How does a small protein hold on to a surface that is oily in the middle and charged around the edges? Hydrocarbon side chains must fit closely enough to exclude water, while any polar group that gets buried needs a partner to replace the water it loses. That is the problem posed by this helical site on a Mn-dependent transcriptional regulator from Methanolobus.

The target sequence is: MTTLWEHLPFLWISRFEIIFDGMKYFSIVKKVKAGWMMLSRKAENYLKAIMTIESEKGYARIKDIAGAMNVRAPSATEMVKRLDKEGYVSYVKYGSVNLTSKGNNVARIAENRHDHLKSLLMDIIHVPESIAEKDALVLEQQLHDVTIEKMKKYVRSRRPGH

The starting design, a 92-residue minibinder, is: GLTEEEIQEIKKQAVLRQVLGLIKIAKAKSRRLIASPKTSPANKRLYRTILGGLSDIRNVVIFNPEVFNLNDARKLRQAMRDYNRRLDRALQ

This is the structural model for those sequences.
């Protein structure tokens, strides 16, 4: 299944090449592209954190999100405002942050991806849980979605029974 | 006193603030081109796409500034200045 996120990098690159006159500023295009890729994963991590806080408290506040993400409150506020503008959260100024249906779907997909990577590391590679948790986070931040999906398929095809 | 690394970080943040200002200006110019009856429908679609790209660059600067060192920030500033000049020519 192709996710919405798989189409954005191509279209986004075209926008940047037009703005930056492609070849003239190629080194900066590469840096901005790298930052954008990291931002997409960072946004997903915020949505996962908000999902967890919601499950525990019913709603999230900026301070809870900042704590969970280990960032300062202004940084969390700016990301929450972006996520609100893009329709992933509902943010009431000075109040609660809650996932929309769109945000919840993305958070669940991201959480599922993390869990599959962790399970591969623990069950197939036999990495201890605490290390597998950390390494799964590193892998999901650095790997393309297609790679993770093929890894999930490989693990499922190899597991005896269920 | 401040370390050399701290001084470079302060300078980088100042340059990135200027980049954010240049992006704001470029977005305003793009909206003027979209509103102009002299702009072809094809170019209006192009400028709407570019507005999205400018917003994406803004978000990288705000949320992931660590991908840039001071020299990168200066190059980004120059790229945004150059792009603003291209928009000025289009507005003529």

The binder uses its second and third helices and the loop between them. They cover a hydrophobic patch that includes the target's Phe16, Ile19, Phe20 and Trp36, bordered by lysines and arginines. Nothing here is measured: the structures are predictions, and each effect on binding is a judgment of how a modelled interface scores. Every mutant carries one binder edit and is compared with the running best, initially the starting design.

What happens when Q78Y puts an aromatic ring on the third helix? The modelled interaction is essentially unchanged, and the edit is not kept. The binder's Gln78 only grazes the target's Tyr25, whereas tyrosine rests against it. Other contacts slip, including that of the binder's Ile57 with the target's Ile19, which may offset the gain.

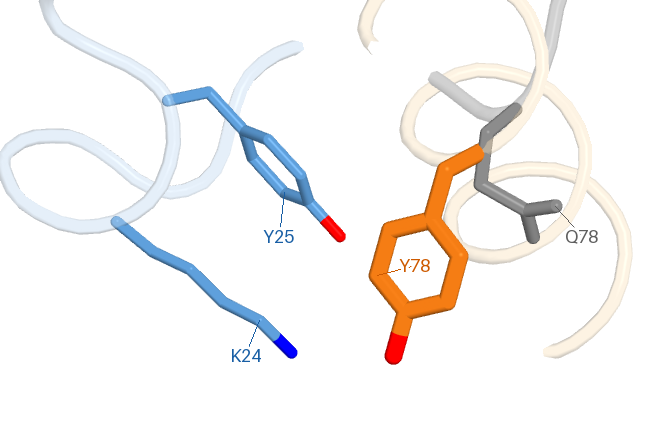
Q78Y near the target's Lys24 and Tyr25, with the old side chain gray, the new one orange and target residues blue, as in every close-up. Only one of the repeated predictions is pictured each time, with dashes for its possible hydrogen bonds; the text counts only contacts that most of the models share.

How does a ring fare on the second helix, with I62F? This mutant scores level with the starting design, which stays in place. Phenylalanine lies against the target's Glu78, which isoleucine hardly reaches. A charged carboxylate is a poor partner for a hydrocarbon ring, so the extra contact is probably worth little.

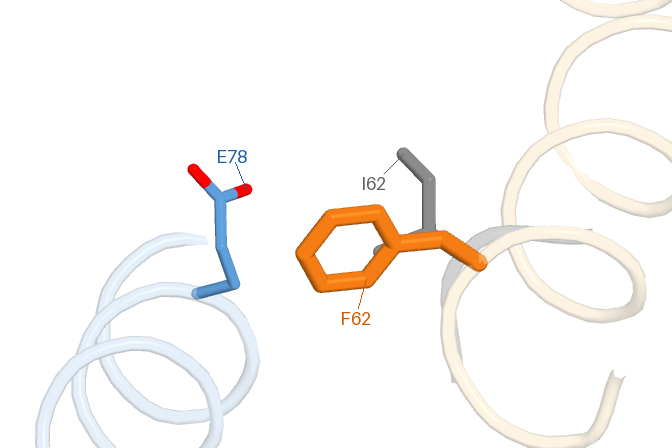
I62F beside the target's Glu78.

Does reversing a charge with K75E matter? The calculation shows no preference, so Lys75 stays. On the third helix, the lysine leans on the target's Ile28. Glutamate keeps that contact, reaches Tyr25 and hydrogen-bonds to Ser27, while the binder's Val67 loses its backbone hydrogen bond to the target's Lys31. The exchange appears to be an even one.

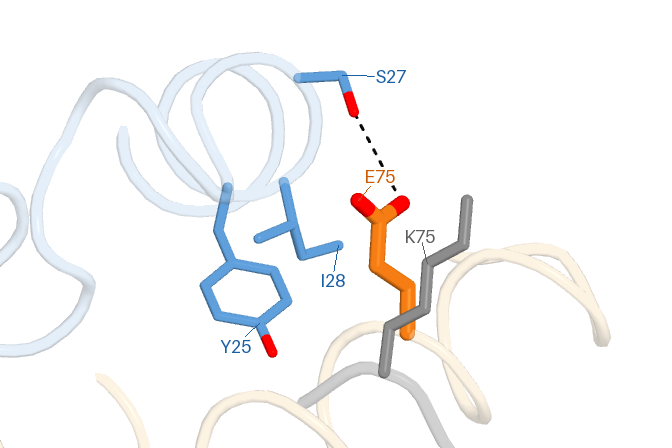
K75E with the target's Tyr25, Ser27 and Ile28.

What does V60S, a swap of one small residue for another, do? It is expected to hurt, and it is dropped. Val60, on the second helix, nestles against the target's Gly35 and Trp36. Glycine has no side chain, so it leaves a shallow hollow that valine's methyl groups can fill. The serine mutant cannot be placed reliably on the target, so its contacts are unknown, but a smaller, polar group plausibly suits that hollow poorly.

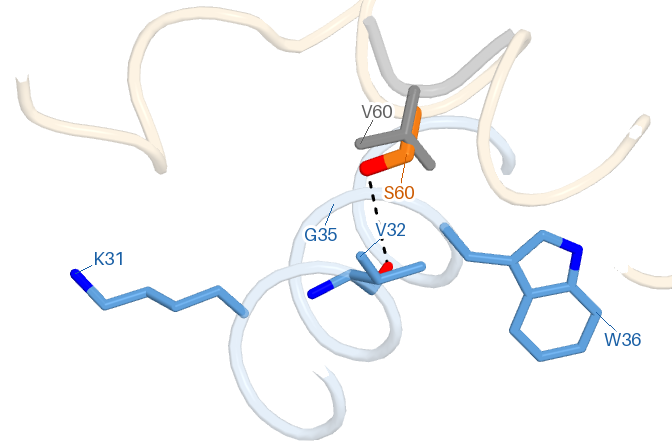
The V60S site with the target's Lys31, Val32, Gly35 and Trp36.

Can an acid replace a ring late in the third helix, as in Y83E? The predicted binding holds steady, and the edit is set aside. Glutamate touches the target's Ile19 just as tyrosine does, with a few contacts gained and lost elsewhere. The large ring seems dispensable.

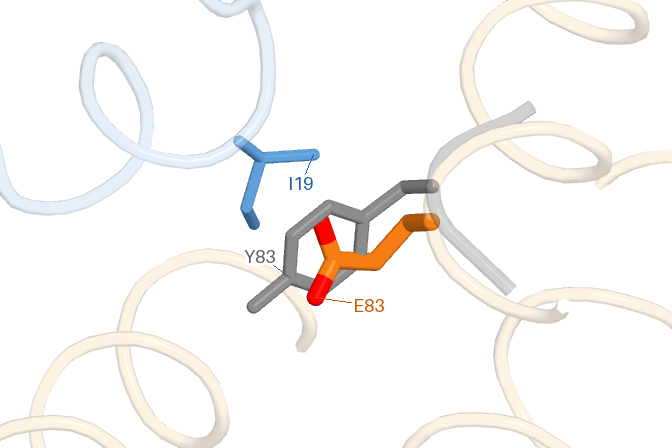
Y83E next to the target's Ile19.

And what of Y83H at the same position? This mutant is expected to be a stronger binder and becomes the running best. Histidine keeps the contact with the target's Ile19 and adds a hydrogen bond to its backbone, which neither tyrosine nor glutamate makes. The binder's Met80 also comes to rest on the target's Phe20. A compact ring with a well-placed hydrogen-bond donor probably accounts for the gain.

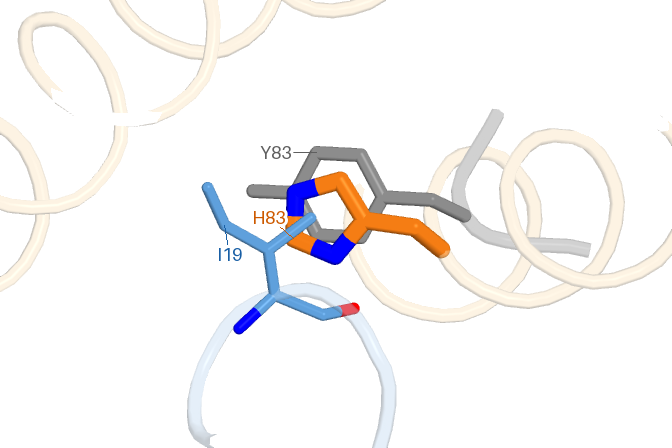
Y83H next to the target's Ile19.

How does the connecting loop respond to N64T? The modelled interaction gets stronger, and the edit joins Y83H in the running best. Asn64 hydrogen-bonds to the backbone of the target's Gly35 and to Lys42. Threonine gives up the bond to Lys42 but keeps the backbone bond, and it fits snugly among Gly35, Met38, Leu39 and Lys42. Salt bridges also form from the binder's Arg58 and Glu66 to the target's Glu78 and Lys42, respectively. With both a hydroxyl and a methyl, threonine seems to meet this spot's polar and oily needs together.

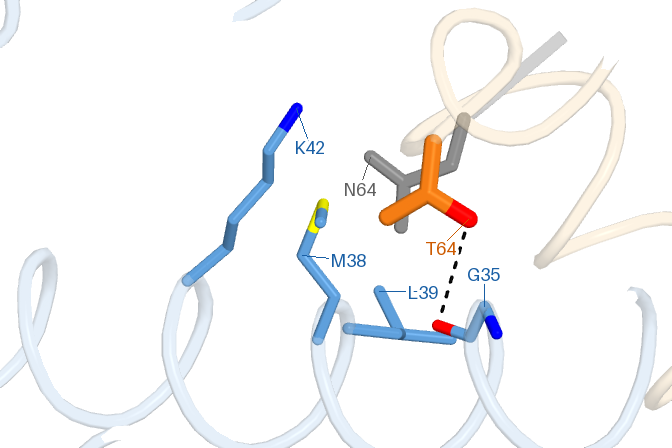
N64T among the target's Gly35, Met38, Leu39 and Lys42.

What if T64Y carries that hydroxyl on a larger frame? It is disfavored by the calculation, so threonine remains. Tyrosine still touches the target's Met38, Leu39 and Lys42, but the hydrogen bond to Gly35 disappears. So do the backbone bond from the neighboring binder residue Phe63 to Lys42 and the binder's Arg58 salt bridge. The ring likely keeps the loop from sitting close.

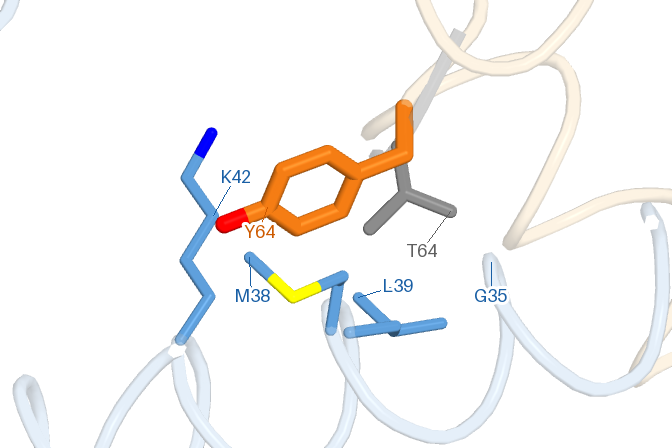
T64Y among the target's Gly35, Met38, Leu39 and Lys42.

Does K75E behave differently now that the binder carries His83 and Thr64? It again scores on a par with the running best and is left out. Glutamate adds Tyr25 to the lysine's contact with the target's Ile28, this time without bonding to Ser27. The sign of the charge seems to matter little here.

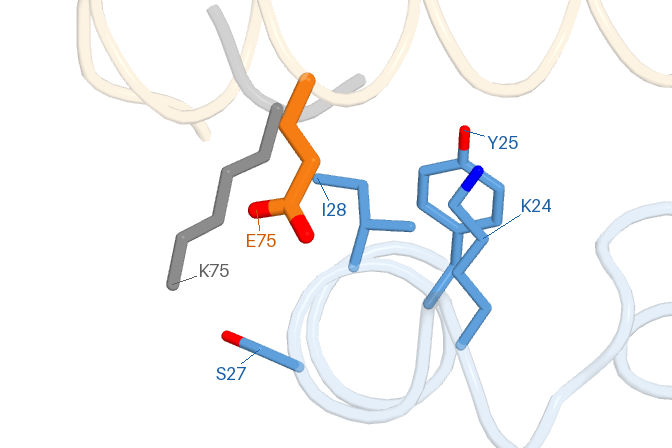
K75E with the target's Lys24, Tyr25, Ser27 and Ile28.

What follows when D82H replaces an acid on the third helix? The modelled interaction stays about the same, and Asp82 is retained. The aspartate forms a salt bridge with the target's Lys24 and both touches and hydrogen-bonds to Tyr25. Histidine keeps only the touch. New contacts elsewhere, including a hydrogen bond from the binder's Arg86 to the backbone of the target's Ile18, may make up the difference.

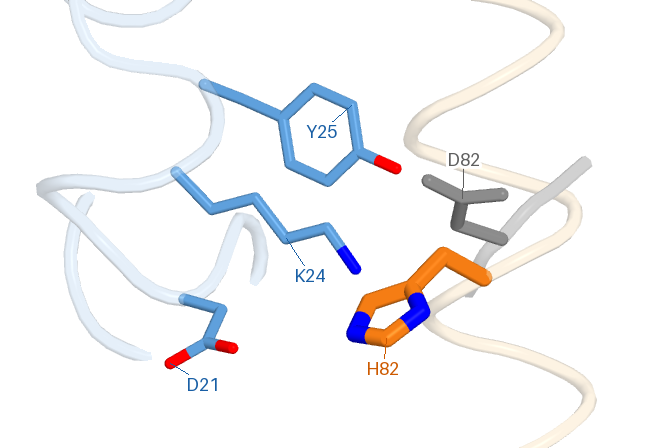
D82H near the target's Asp21, Lys24 and Tyr25.

What does I57W do in the middle of the hydrophobic patch? The mutant is expected to be a weaker binder and is discarded. From the second helix, Ile57 meets the target's Phe16, Ile19 and Phe20. Tryptophan keeps the phenylalanines and trades Ile19 for Val29 and Val32. Meanwhile the binder's Ile50 and Leu76 lose touch with the target's Ile18 and Phe20, respectively, suggesting that the bulky ring displaces its neighbors.

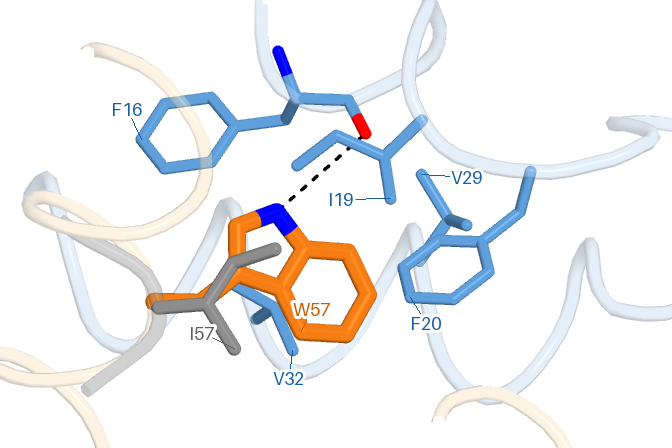
I57W among the target's Phe16, Ile19, Phe20, Val29 and Val32.

How about removing the charge at binder position 75 with K75L? It is expected neither to help nor to hurt, and the running best stands. Leucine contacts the target's Tyr25 and Ile28, much as glutamate does, while the binder's Arg58 salt bridge lapses. Positive, negative and oily side chains all score alike here, as might be expected at a partly exposed edge.

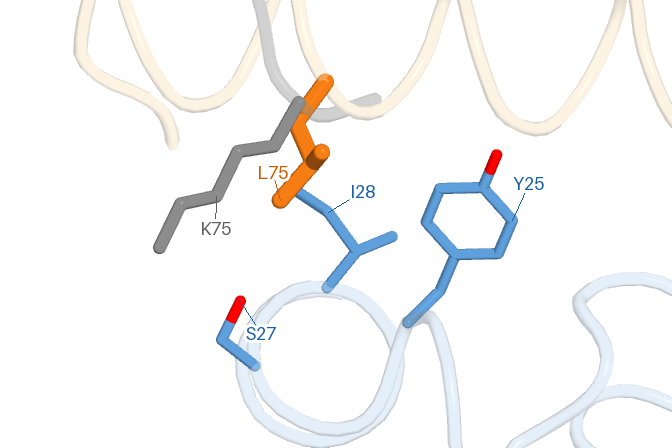
K75L with the target's Tyr25, Ser27 and Ile28.

What comes of A79I, one turn further along the third helix? It scores below the running best, so alanine stays. Ala79 tucks against the target's Phe20 and Tyr25, and isoleucine extends to Ile28 as well. However, the binder's Leu76 loses the target's Ile28, Met80 loses Phe20, and Ile50 loses Ile19. The larger side chain probably acts as a wedge where the helices need to lie close.

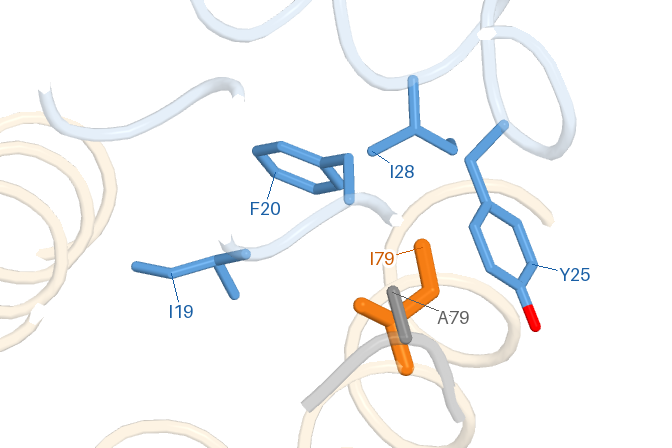
A79I with the target's Ile19, Phe20, Tyr25 and Ile28.

Next door, what is the effect of M80R? The mutant is expected to be a much weaker binder and is rejected. The binder's Met80 lies against the target's Phe20, and with arginine the prediction finds no dependable arrangement of the complex. There are thus no new contacts to inspect, but the cost of burying a charge beside the hydrophobic patch is a reasonable explanation.

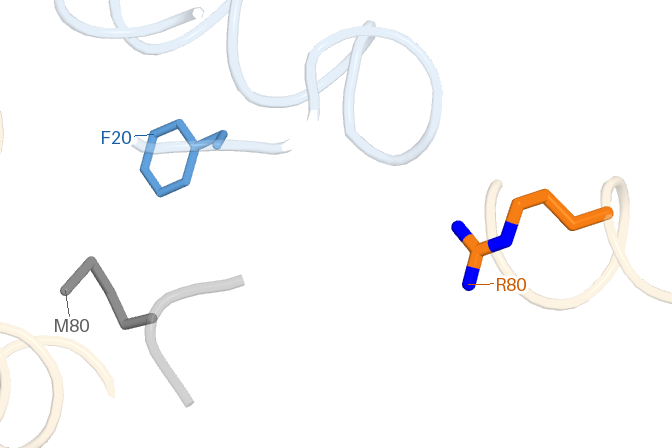
M80R laid onto the earlier design's pose, beside the target's Phe20.

How does D82L compare with the aspartate it replaces? The modelled interaction gets weaker, and the edit is not adopted. Leucine still touches the target's Tyr25 but forfeits the hydrogen bond to it and the salt bridge to Lys24. Histidine loses those too without a penalty, so their loss cannot be the whole story. Leucine brings none of the compensating contacts seen with histidine, and this rim position may simply prefer a polar group.

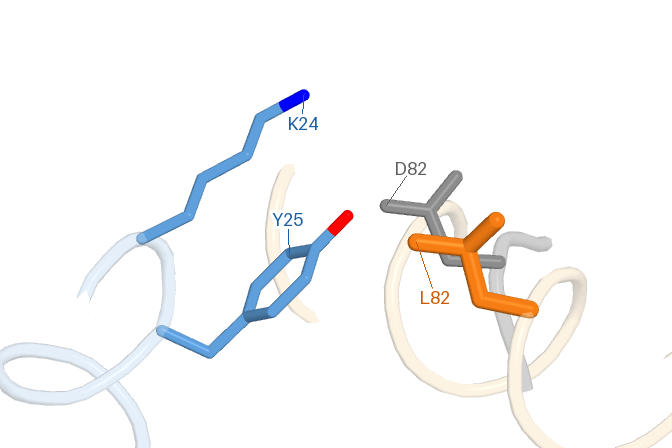
D82L near the target's Lys24 and Tyr25.

Back on the second helix, what does N59M bring? It is favored by the calculation and enters the running best. The binder's Asn59 touches the target's Arg82, and the longer, flexible methionine also reaches Met79. In addition, the binder's Asp56 gains a salt bridge to Arg82, and Phe63 meets the target's Ser75. Methionine seems to extend the oily interface while leaving the arginine's charged tip free to pair.

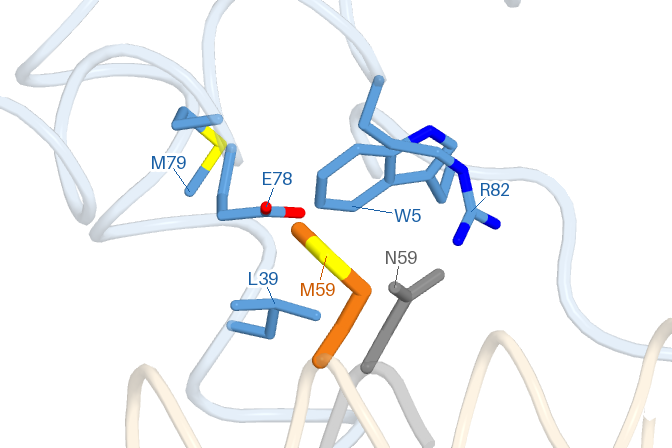
N59M with the target's Trp5, Leu39, Glu78, Met79 and Arg82.

What happens if I57V trims a carbon from the center of the interface? The mutant scores about even with the running best, and isoleucine is kept. Valine holds the target's Phe16 and Phe20 but no longer reaches Ile19, which the binder's Ile50 also lets go. Set beside tryptophan, this suggests that the position tolerates a little empty space better than much extra bulk.

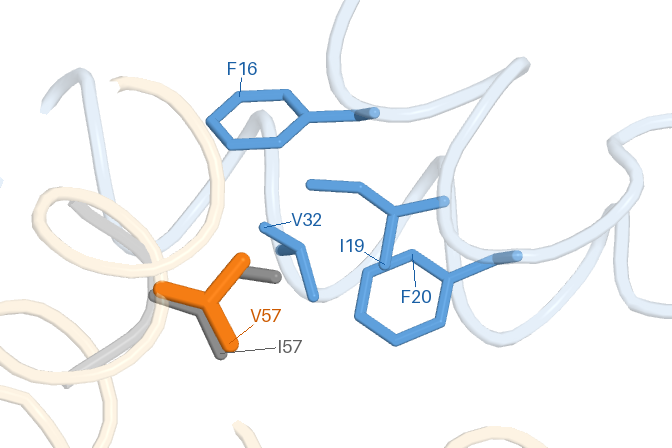
I57V among the target's Phe16, Ile19, Phe20 and Val32.

The best design overall combines Y83H, N64T and N59M. It scores far above the starting design, and its interface is predicted with confidence.

Its sequence is: GLTEEEIQEIKKQAVLRQVLGLIKIAKAKSRRLIASPKTSPANKRLYRTILGGLSDIRMVVIFTPEVFNLNDARKLRQAMRDHNRRLDRALQ

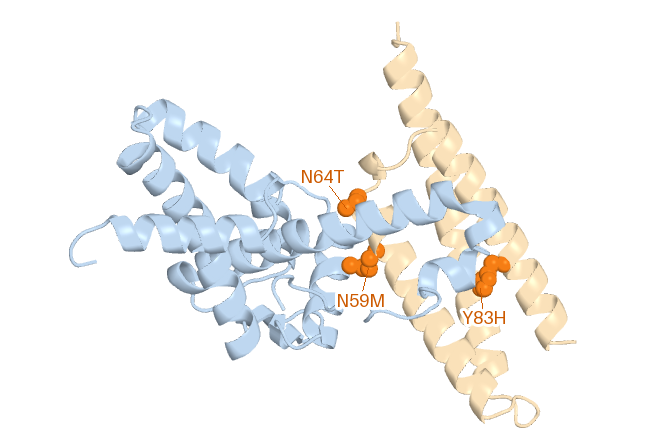
The whole final complex, with the target pale blue, the binder pale orange and the side chains that differ from the start as orange spheres.

So what does this target want from a binder? The predictions favor modestly sized hydrophobic side chains over its central patch: isoleucine or valine at binder position 57, valine at 60, alanine at 79 and methionine at 80, alongside the untested Ile50 and Leu76. Toward the other side of the site, they favor methionine at 59 reaching the target's Met79, next to the binder's broadly engaged Phe63. They also favor compact residues that both fit closely and hydrogen-bond to the target's backbone, namely threonine at 64 for Gly35 and histidine at 83 for Ile19.

At the rim, the calculations prefer a polar residue at binder position 82 and are indifferent to the edits tried at 62, 75 and 78. They disfavor extra bulk at 57, 64 and 79, serine at 60, leucine at 82 and, most strongly, arginine at 80. A new contact is predicted to help mainly when the side chain making it leaves its neighbors properly seated.